# Design review: a minibinder for a gammaproteobacterial CSD domain-containing protein

Target, a CSD domain-containing protein from unclassified Gammaproteobacteria: MQHELEEGQTQGTVKWFSDKKGFGFICADEYEGDIFVHHKDIVGKGFRKLLVGQQVSFVAIDGDRGVQASEVRILA

Starting binder, 71 residues: KKKKKKKKKALGNGAGGIEKIVEEYLEDMEEEIEESAKRQGIPEEEIERMKRIAKAIMPEYLLEEILKKLN

In silico complex, binder last:
């Protein structure tokens, strides 16, 4: 299951997000569990946030502690 | 008098103080996830998974920010 990051992007939907702490979770068909996202990993300036139900694109990083999203961009 | 001992320990011991700050942050974080996700109607099983993941990942982000401020 080692996939190179050539195309790299996955689409998902924001499941939950904390404005106060700047992190949340995304769900996507390709992943059974929740995908962690930190506000630092959202593309843009300043403190970026997500809203529940937003469609996003991201690069999934499958790590020891779970799947994390990077280069997160809001699509809709 | 015992309060002063606690204060000195928290103020004069950077490593010990940082560990307590992180622990308190994580406890508050888990509580926020629990309350907010329940209000959204997220199933209990998923809430527990979310808390576990956040608890595993957030300390690295928090520690990086703390250490950056110390430099």
């Amino acid at each position: 299951m080692q996939h190179e990051l050539e195309e790299g992007q996955t689409q998902g939907t924001v499941k939950w997000f904390s404005d106060k702490k700047g992190f949340g979770f995304i769900c996507a068909d390709e992943y059974e569990g929740d995908i962690f996202v930190h506000h630092k990993d959202i593309v843009g300036k300043g403190f970026r946030k997500l809203l529940v139900g937003q469609q996003v694109s991201f690069v999934a990083i499958d790590g020891d502690r779970g799947v994390q999203a990077s280069e997160v961009r809001i699509l809709a | 008098k015992k309060k002063k001992k606690k204060k000195k320990k928290a103020l004069g011991n950077g490593a010990g103080g940082i560990e307590k700050i992180v622990e308190e942050y994580l406890e508050d974080m888990e509580e926020e996830i629990e309350e907010s996700a329940k209000r959204q109607g997220i199933p209990e099983e998923e809430i527990e998974r979310m808390k576990r993941i956040a608890k595993a990942i957030m300390p690295e982000y928090l520690l990086e920010e703390i250490l950056k401020k110390l430099n």

The site lay across the target's strands, where Trp16, Phe23, Phe25, Phe36 and His38 formed an aromatic face. Its polar rim included Lys15, Ser18, Lys21, Asp34, Lys40, Asp41, Arg65 and Gln68. The binder met it with helices 2 and 3 and the loop between them.

All structures and binding outcomes here were computational predictions, and none was measured. Each step applied several binder substitutions together and was compared with the baseline, the best design up to that point.

## Helix 3 and the aromatic face

Step 1 put glutamate in place of Asp28, arginine in place of Met50 and Tyr61, and proline in place of Ala54. It ranked far worse, with no reliable binding pose. Met50, Ala54 and Tyr61 had together covered the target's aromatic face. Burying charges there was probably costly, and proline may have distorted helix 3.

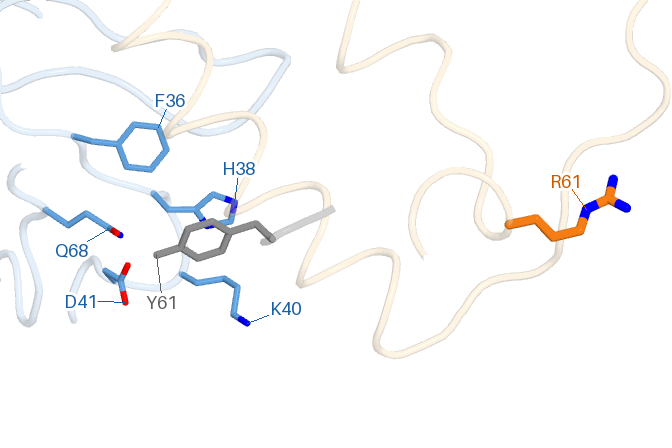
Arginine (orange) in place of binder Tyr61 (gray), overlaid on the baseline pose, with target Phe36, His38, Asp41 and Gln68 in blue. Dashes in these pictures mark polar contacts in a single prediction; a bond that most other predictions lack is treated as absent in the text.

Step 2 tried serine in place of Ile33, leucine for Arg49, aspartate for Ala54 and arginine for Glu60. The predicted effect was strongly negative, and the binder could not be placed confidently. Ile33 and Ala54 had rested on target Phe23, an unlikely partner for polar replacements, while Arg60 would have faced target Arg65 with a like charge.

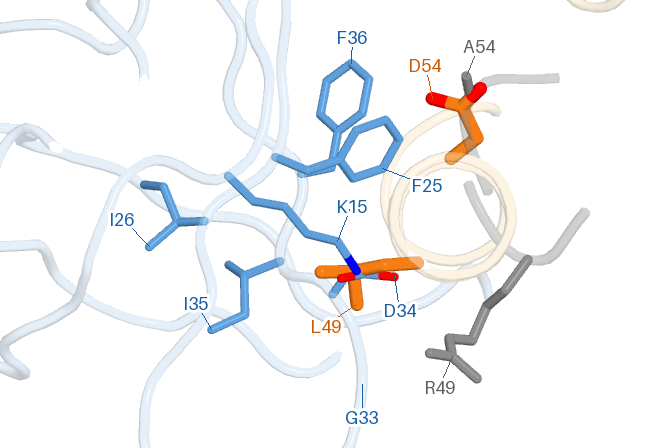
Aspartate for binder Ala54 and leucine for Arg49, overlaid on the baseline pose, with target Lys15, Phe25 and Asp34.

Step 3 introduced glutamate in place of Gly17 and Asp28, leucine for Ile53 and phenylalanine for Ile57. It came out ahead in the prediction, and all four substitutions entered the baseline. Leu53 kept target Phe25 and Phe36 and added Asp34 and Ile35. Phe57 kept target Phe36 and Gln68 and extended along Arg65, Gly66 and Val67. This broader packing plausibly outweighed the lost salt bridges from binder position 28 to target Lys21 and from binder Arg49 to target Asp34. Glu17 made no lasting contact.

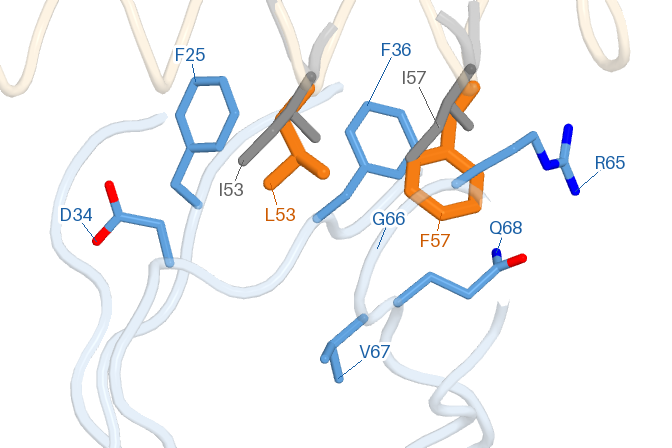
Leucine for binder Ile53 and phenylalanine for Ile57, with target Phe25, Phe36, Arg65 and Gln68.

In step 4, lysine in place of Leu53, serine for Ala54, arginine for Phe57 and methionine for Tyr61 were predicted to impair binding severely. No dependable pose emerged. Much of the helix surface covering target Phe23, Phe25 and Phe36 had become polar or charged, probably a poor match for those rings.

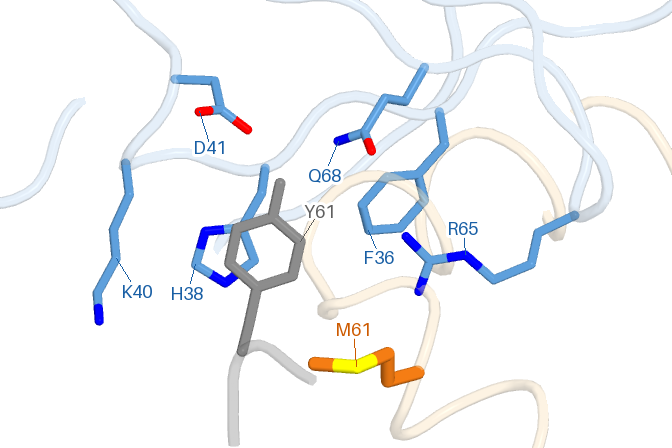
Methionine for binder Tyr61, overlaid on the baseline pose, with target Phe36, His38, Asp41 and Gln68.

## Helix 2, the loop and the rim

Step 5 put alanine in place of Leu11 and Gly12, and isoleucine in place of Met29 and Leu62. It ranked about level and was not kept. Ile29 lay against target Lys21 and Phe23 as methionine had, suggesting that either hydrophobic side chain could serve. The other three positions had no steady contact with the target.

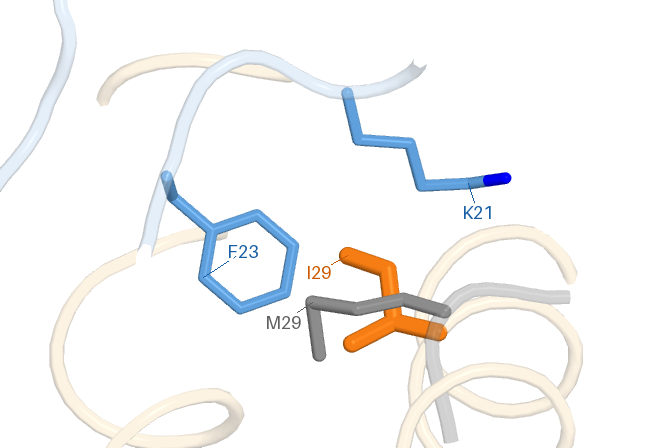
Isoleucine for binder Met29, with target Lys21 and Phe23.

Step 6 used proline in place of Tyr25, leucine for Ile42, isoleucine for Glu46 and glutamine for Glu60. The modelled interface deteriorated. The two glutamates had formed salt bridges with target Lys15 and Arg65, respectively, which their neutral replacements only grazed. Pro25 also gave up tyrosine's packing against target Lys21, so a looser hold around the rim was a likely cause.

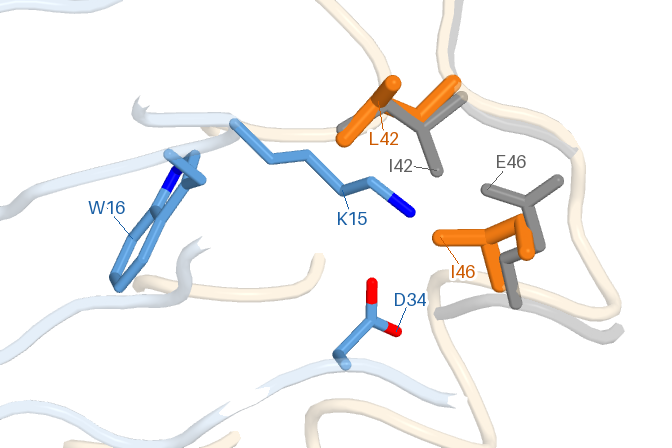
Isoleucine for binder Glu46 and leucine for Ile42, with target Lys15, Trp16 and Asp34.

With valine in place of Met29, glutamine for Ile42, tyrosine for Phe57 and tryptophan for Glu65, step 7 came out far behind in the prediction. Tyr57 lost contact with target Gly66 and Val67, perhaps because its hydroxyl fitted poorly, and Gln42 in the loop hardly reached target Lys15. Val29 kept methionine's partners, and Trp65 stayed off the target. These modest shifts did not fully explain so large a drop.

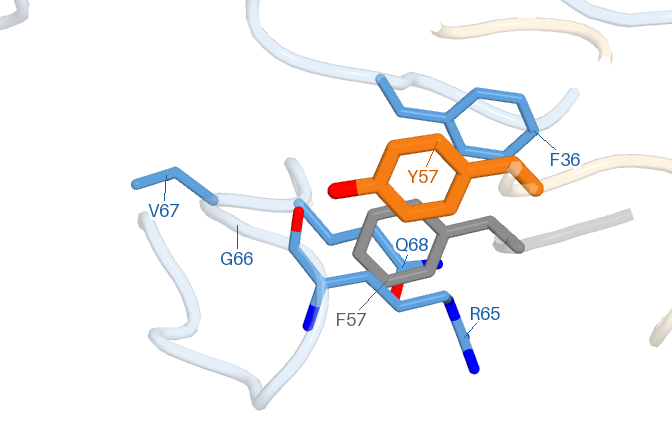
Tyrosine for binder Phe57, with target Phe36 and Arg65 through Gln68.

## The patch around target His38

Step 8 put lysine in place of Met29 and Met50, threonine for Tyr61 and leucine for Glu65. It ranked much worse and yielded no trustworthy pose. The methionines had covered target Trp16, Phe23 and Phe25, where lysine's charge was probably unwelcome. Threonine also lacked the ring that had rested on target Phe36 and His38.

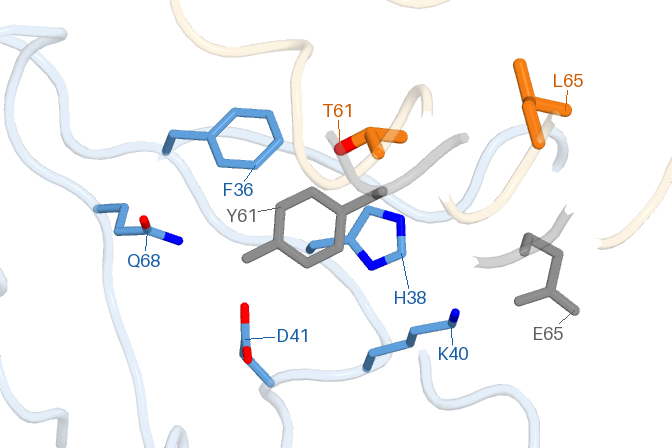
Threonine for binder Tyr61 and leucine for Glu65, overlaid on the baseline pose, with target Phe36, His38 and Lys40.

Step 9 combined glutamate in place of Tyr25, glutamine for Glu32, phenylalanine for Gln40 and tryptophan for Tyr61. The modelled interface deteriorated sharply. Trp61 still covered target Phe36 and His38 but lost tyrosine's hydrogen bonds to Asp41 and Gln68. Gln32 retained target Ser18 while losing Trp16 and Lys21. New contacts, a Glu25 salt bridge to target Lys21 and Phe40 packing against target Trp16 and Val52, apparently did not compensate.

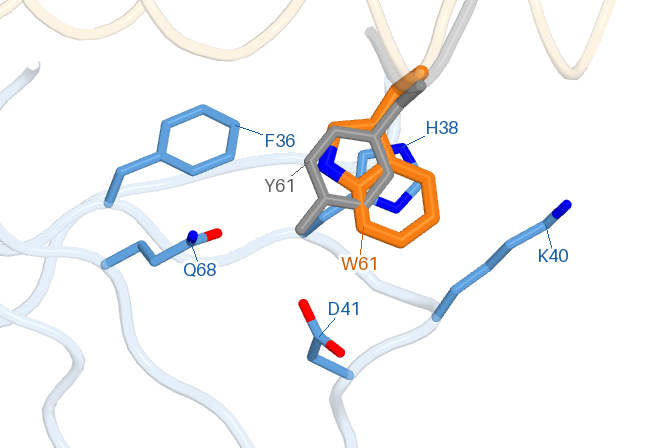
Tryptophan for binder Tyr61, with target Phe36, His38, Lys40, Asp41 and Gln68.

In step 10, leucine in place of Ile33, glycine for Met50, tyrosine for Met58 and aspartate for Tyr61 had a large negative predicted effect. The pose became uncertain. Glycine offered no side chain to target Trp16 and Phe25, aspartate may have repelled target Asp41, and tyrosine may have crowded methionine's space among target Phe23, Phe36 and His38.

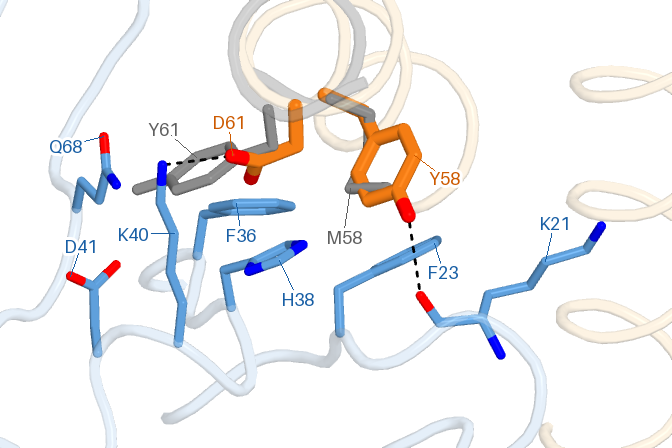
Aspartate for binder Tyr61 and tyrosine for Met58, with target Phe23, Phe36, His38 and Asp41.

## Target Phe25 and the Lys21 loop

Step 11 tried glutamate in place of Gln40, threonine for Ile42, valine for Leu53 and leucine for Glu65. It fell far behind in the prediction. Val53 reached only target Phe25, losing Asp34, Ile35 and Phe36, which suggested that it was too short. Thr42 also let go of target Lys15, and Glu40 made no stable contact.

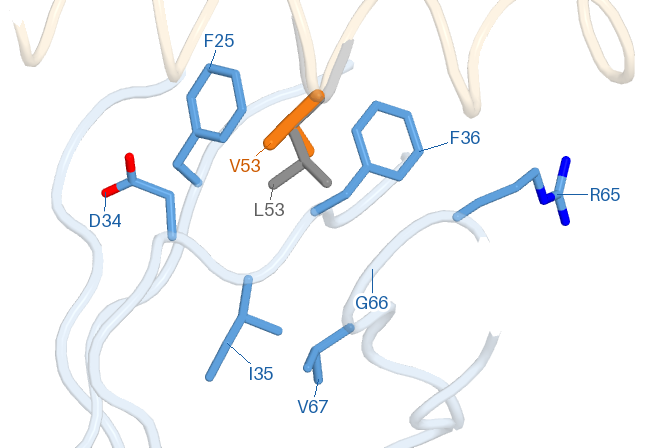
Valine for binder Leu53, with target Phe25, Asp34, Ile35 and Phe36.

Step 12 tried leucine in place of Lys6, glutamate for Tyr25, glycine for Ala37 and phenylalanine for Leu62. It ranked better, and all four substitutions were carried forward. Binder Glu25 and Glu28 now formed salt bridges with target Lys21, and Phe62 packed against it. That arrangement suits a lysine, with its charged tip and hydrocarbon stem, and may have offset the loss of binder Glu32's bridge to it and binder Tyr61's hydrogen bond to target Asp41. Leu6 stayed off the target, and Gly37 only brushed target Trp16. Glu25 had also appeared in step 9, so it was no guarantee of a gain.

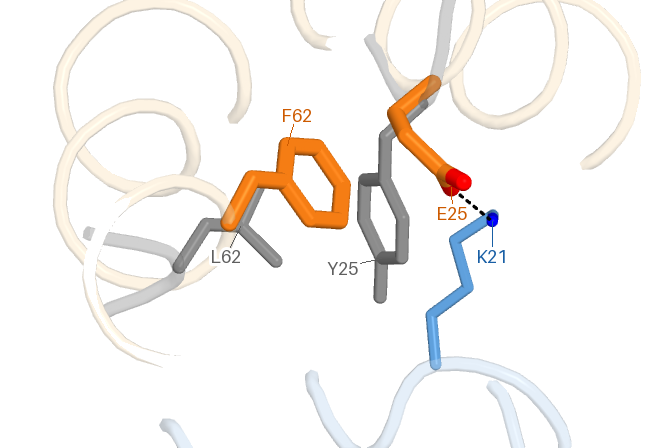
Glutamate for binder Tyr25 and phenylalanine for Leu62, with target Lys21.

## Across the site, from target Trp16 to Arg65

Step 13 put threonine in place of Ser36, asparagine for Phe57, proline for Glu60 and alanine for Lys68. The predicted effect was negative. Asn57 made hydrogen bonds to target Gln68 and the Arg65 backbone but packed only against Phe36. Pro60 lost the salt bridge to target Arg65, and Thr36 kept the hydrogen bond to target Trp16 without the packing. Neither the new bonds nor the removal of a like charge beside target Lys40 seemed to repay those losses.

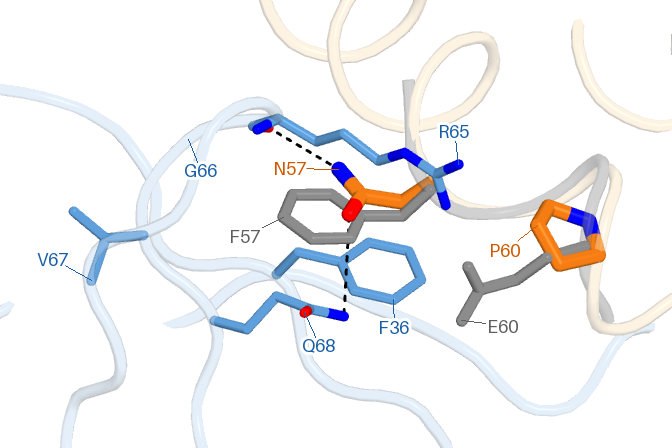
Asparagine for binder Phe57 and proline for Glu60, with target Phe36, Arg65 and Gln68.

Step 14, with leucine in place of Glu32, proline for Ser36, alanine for Gly37 and isoleucine for Glu46, was predicted to impair binding greatly. Leu32 lay against target Lys20 and Lys21 instead of Trp16. The hydrogen bonds to target Ser18 and Trp16 disappeared, as did the salt bridge to Lys15. Those polar contacts probably helped seat the binder, and proline may also have bent helix 2.

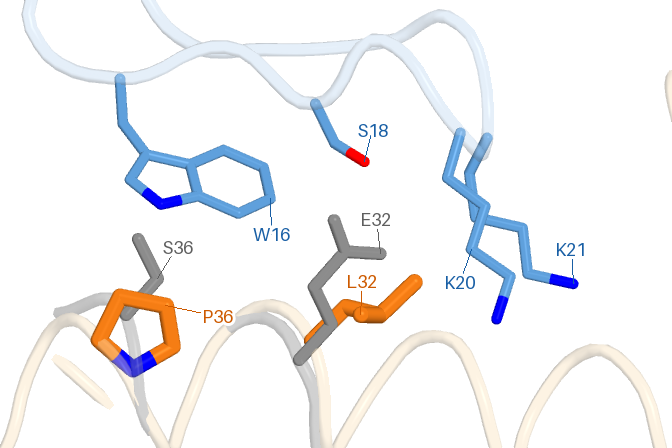
Leucine for binder Glu32 and proline for Ser36, with target Trp16, Ser18, Lys20 and Lys21.

Step 15 introduced glycine in place of Glu25, proline for Glu28, methionine for Ile33 and serine for Leu53. It ranked far worse. Both salt bridges to target Lys21 vanished, and Ser53, like valine earlier, touched only target Phe25. Met33 retained isoleucine's aromatic partners, making the other substitutions, two of them poor helix formers, the likelier causes.

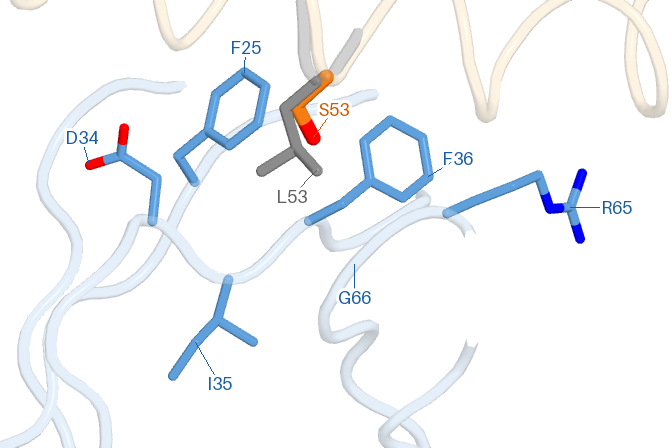
Serine for binder Leu53, with target Phe25, Asp34, Ile35 and Phe36.

Step 16 used alanine in place of Ser36, phenylalanine for Leu53, asparagine for Tyr61 and methionine for Glu64. It came out far behind in the prediction, without a credible pose. The substitutions removed the hydroxyl bonded to target Trp16, the ring over target Phe36 and His38, and the acid paired with target Lys40. Phe53 may also have been too bulky.

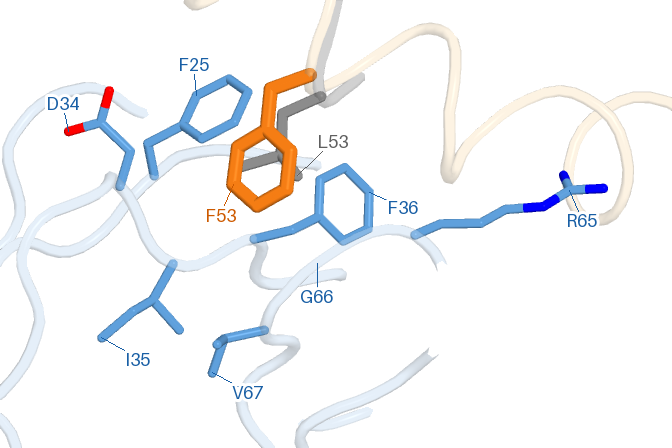
Phenylalanine for binder Leu53, with target Phe25, Asp34, Ile35 and Phe36.

Step 17 put threonine in place of Ser36, isoleucine for Leu53, asparagine for Phe57 and proline for Glu60. The modelled interface deteriorated. Ile53 kept leucine's partners except target Ile35, Asn57 lost target Gly66, and Pro60 again gave up the bridge to target Arg65. The similar outcome in step 13 pointed toward the three shared substitutions.

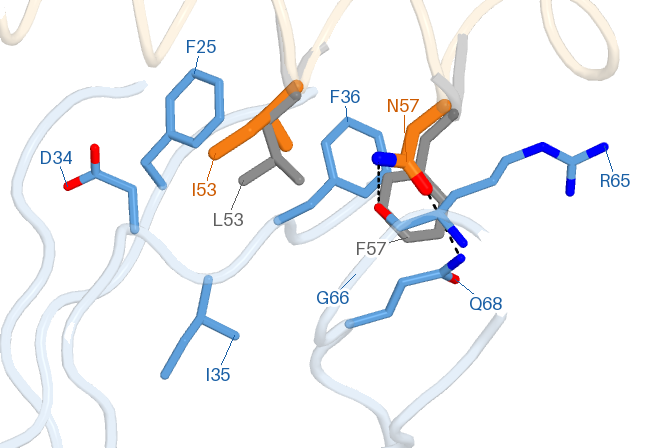
Isoleucine for binder Leu53 and asparagine for Phe57, with target Phe25, Phe36, Arg65 and Gln68.

## The interface as a whole

The best design came from step 12, included the substitutions of step 3, and ranked better than the start with a confidently predicted interface.

Its sequence: KKKKKLKKKALGNGAGEIEKIVEEELEEMEEEIEESGKRQGIPEEEIERMKRLAKAFMPEYFLEEILKKLN

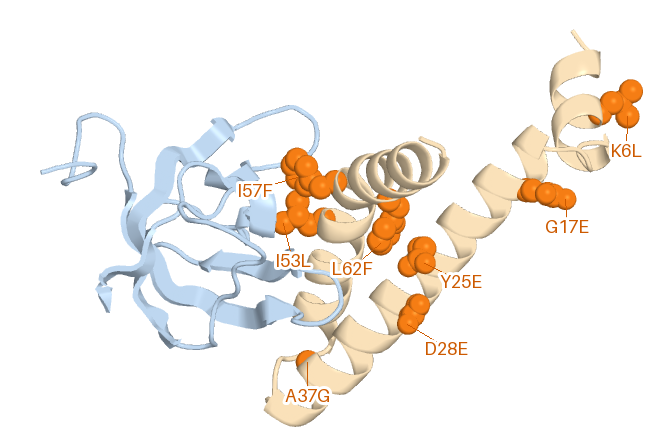
The final complex, with the target pale blue, the binder pale orange and side chains that differ from the start as orange spheres.

Because no substitution was tested alone, the preferences at each position remained inferences. The predictions favored a largely hydrophobic cover for the target's aromatic face, built from binder Met29, Ile33, Met50, Leu53, Ala54, Phe57, Met58 and Tyr61. Within it, they favored leucine's reach at 53, a small nonpolar side chain at 54, phenylalanine at 57, and at 61 a tyrosine that could both pack and hydrogen-bond to target Gln68.

Around the rim, they favored acids facing the target's basic residues: binder Glu25 and Glu28 at target Lys21, Glu46 at target Lys15, Glu60 at target Arg65 and Glu64 at target Lys40. Binder Glu32 and Ser36 supplied hydrogen bonds to target Ser18 and Trp16, while binder Ile42 and Phe62 gave target Lys15 and Lys21 nonpolar support. The predictions disfavored designs that put charges on the aromatic face, shortened binder position 53, replaced Tyr61, removed rim salt bridges without adding packing, or brought proline into either contacting helix.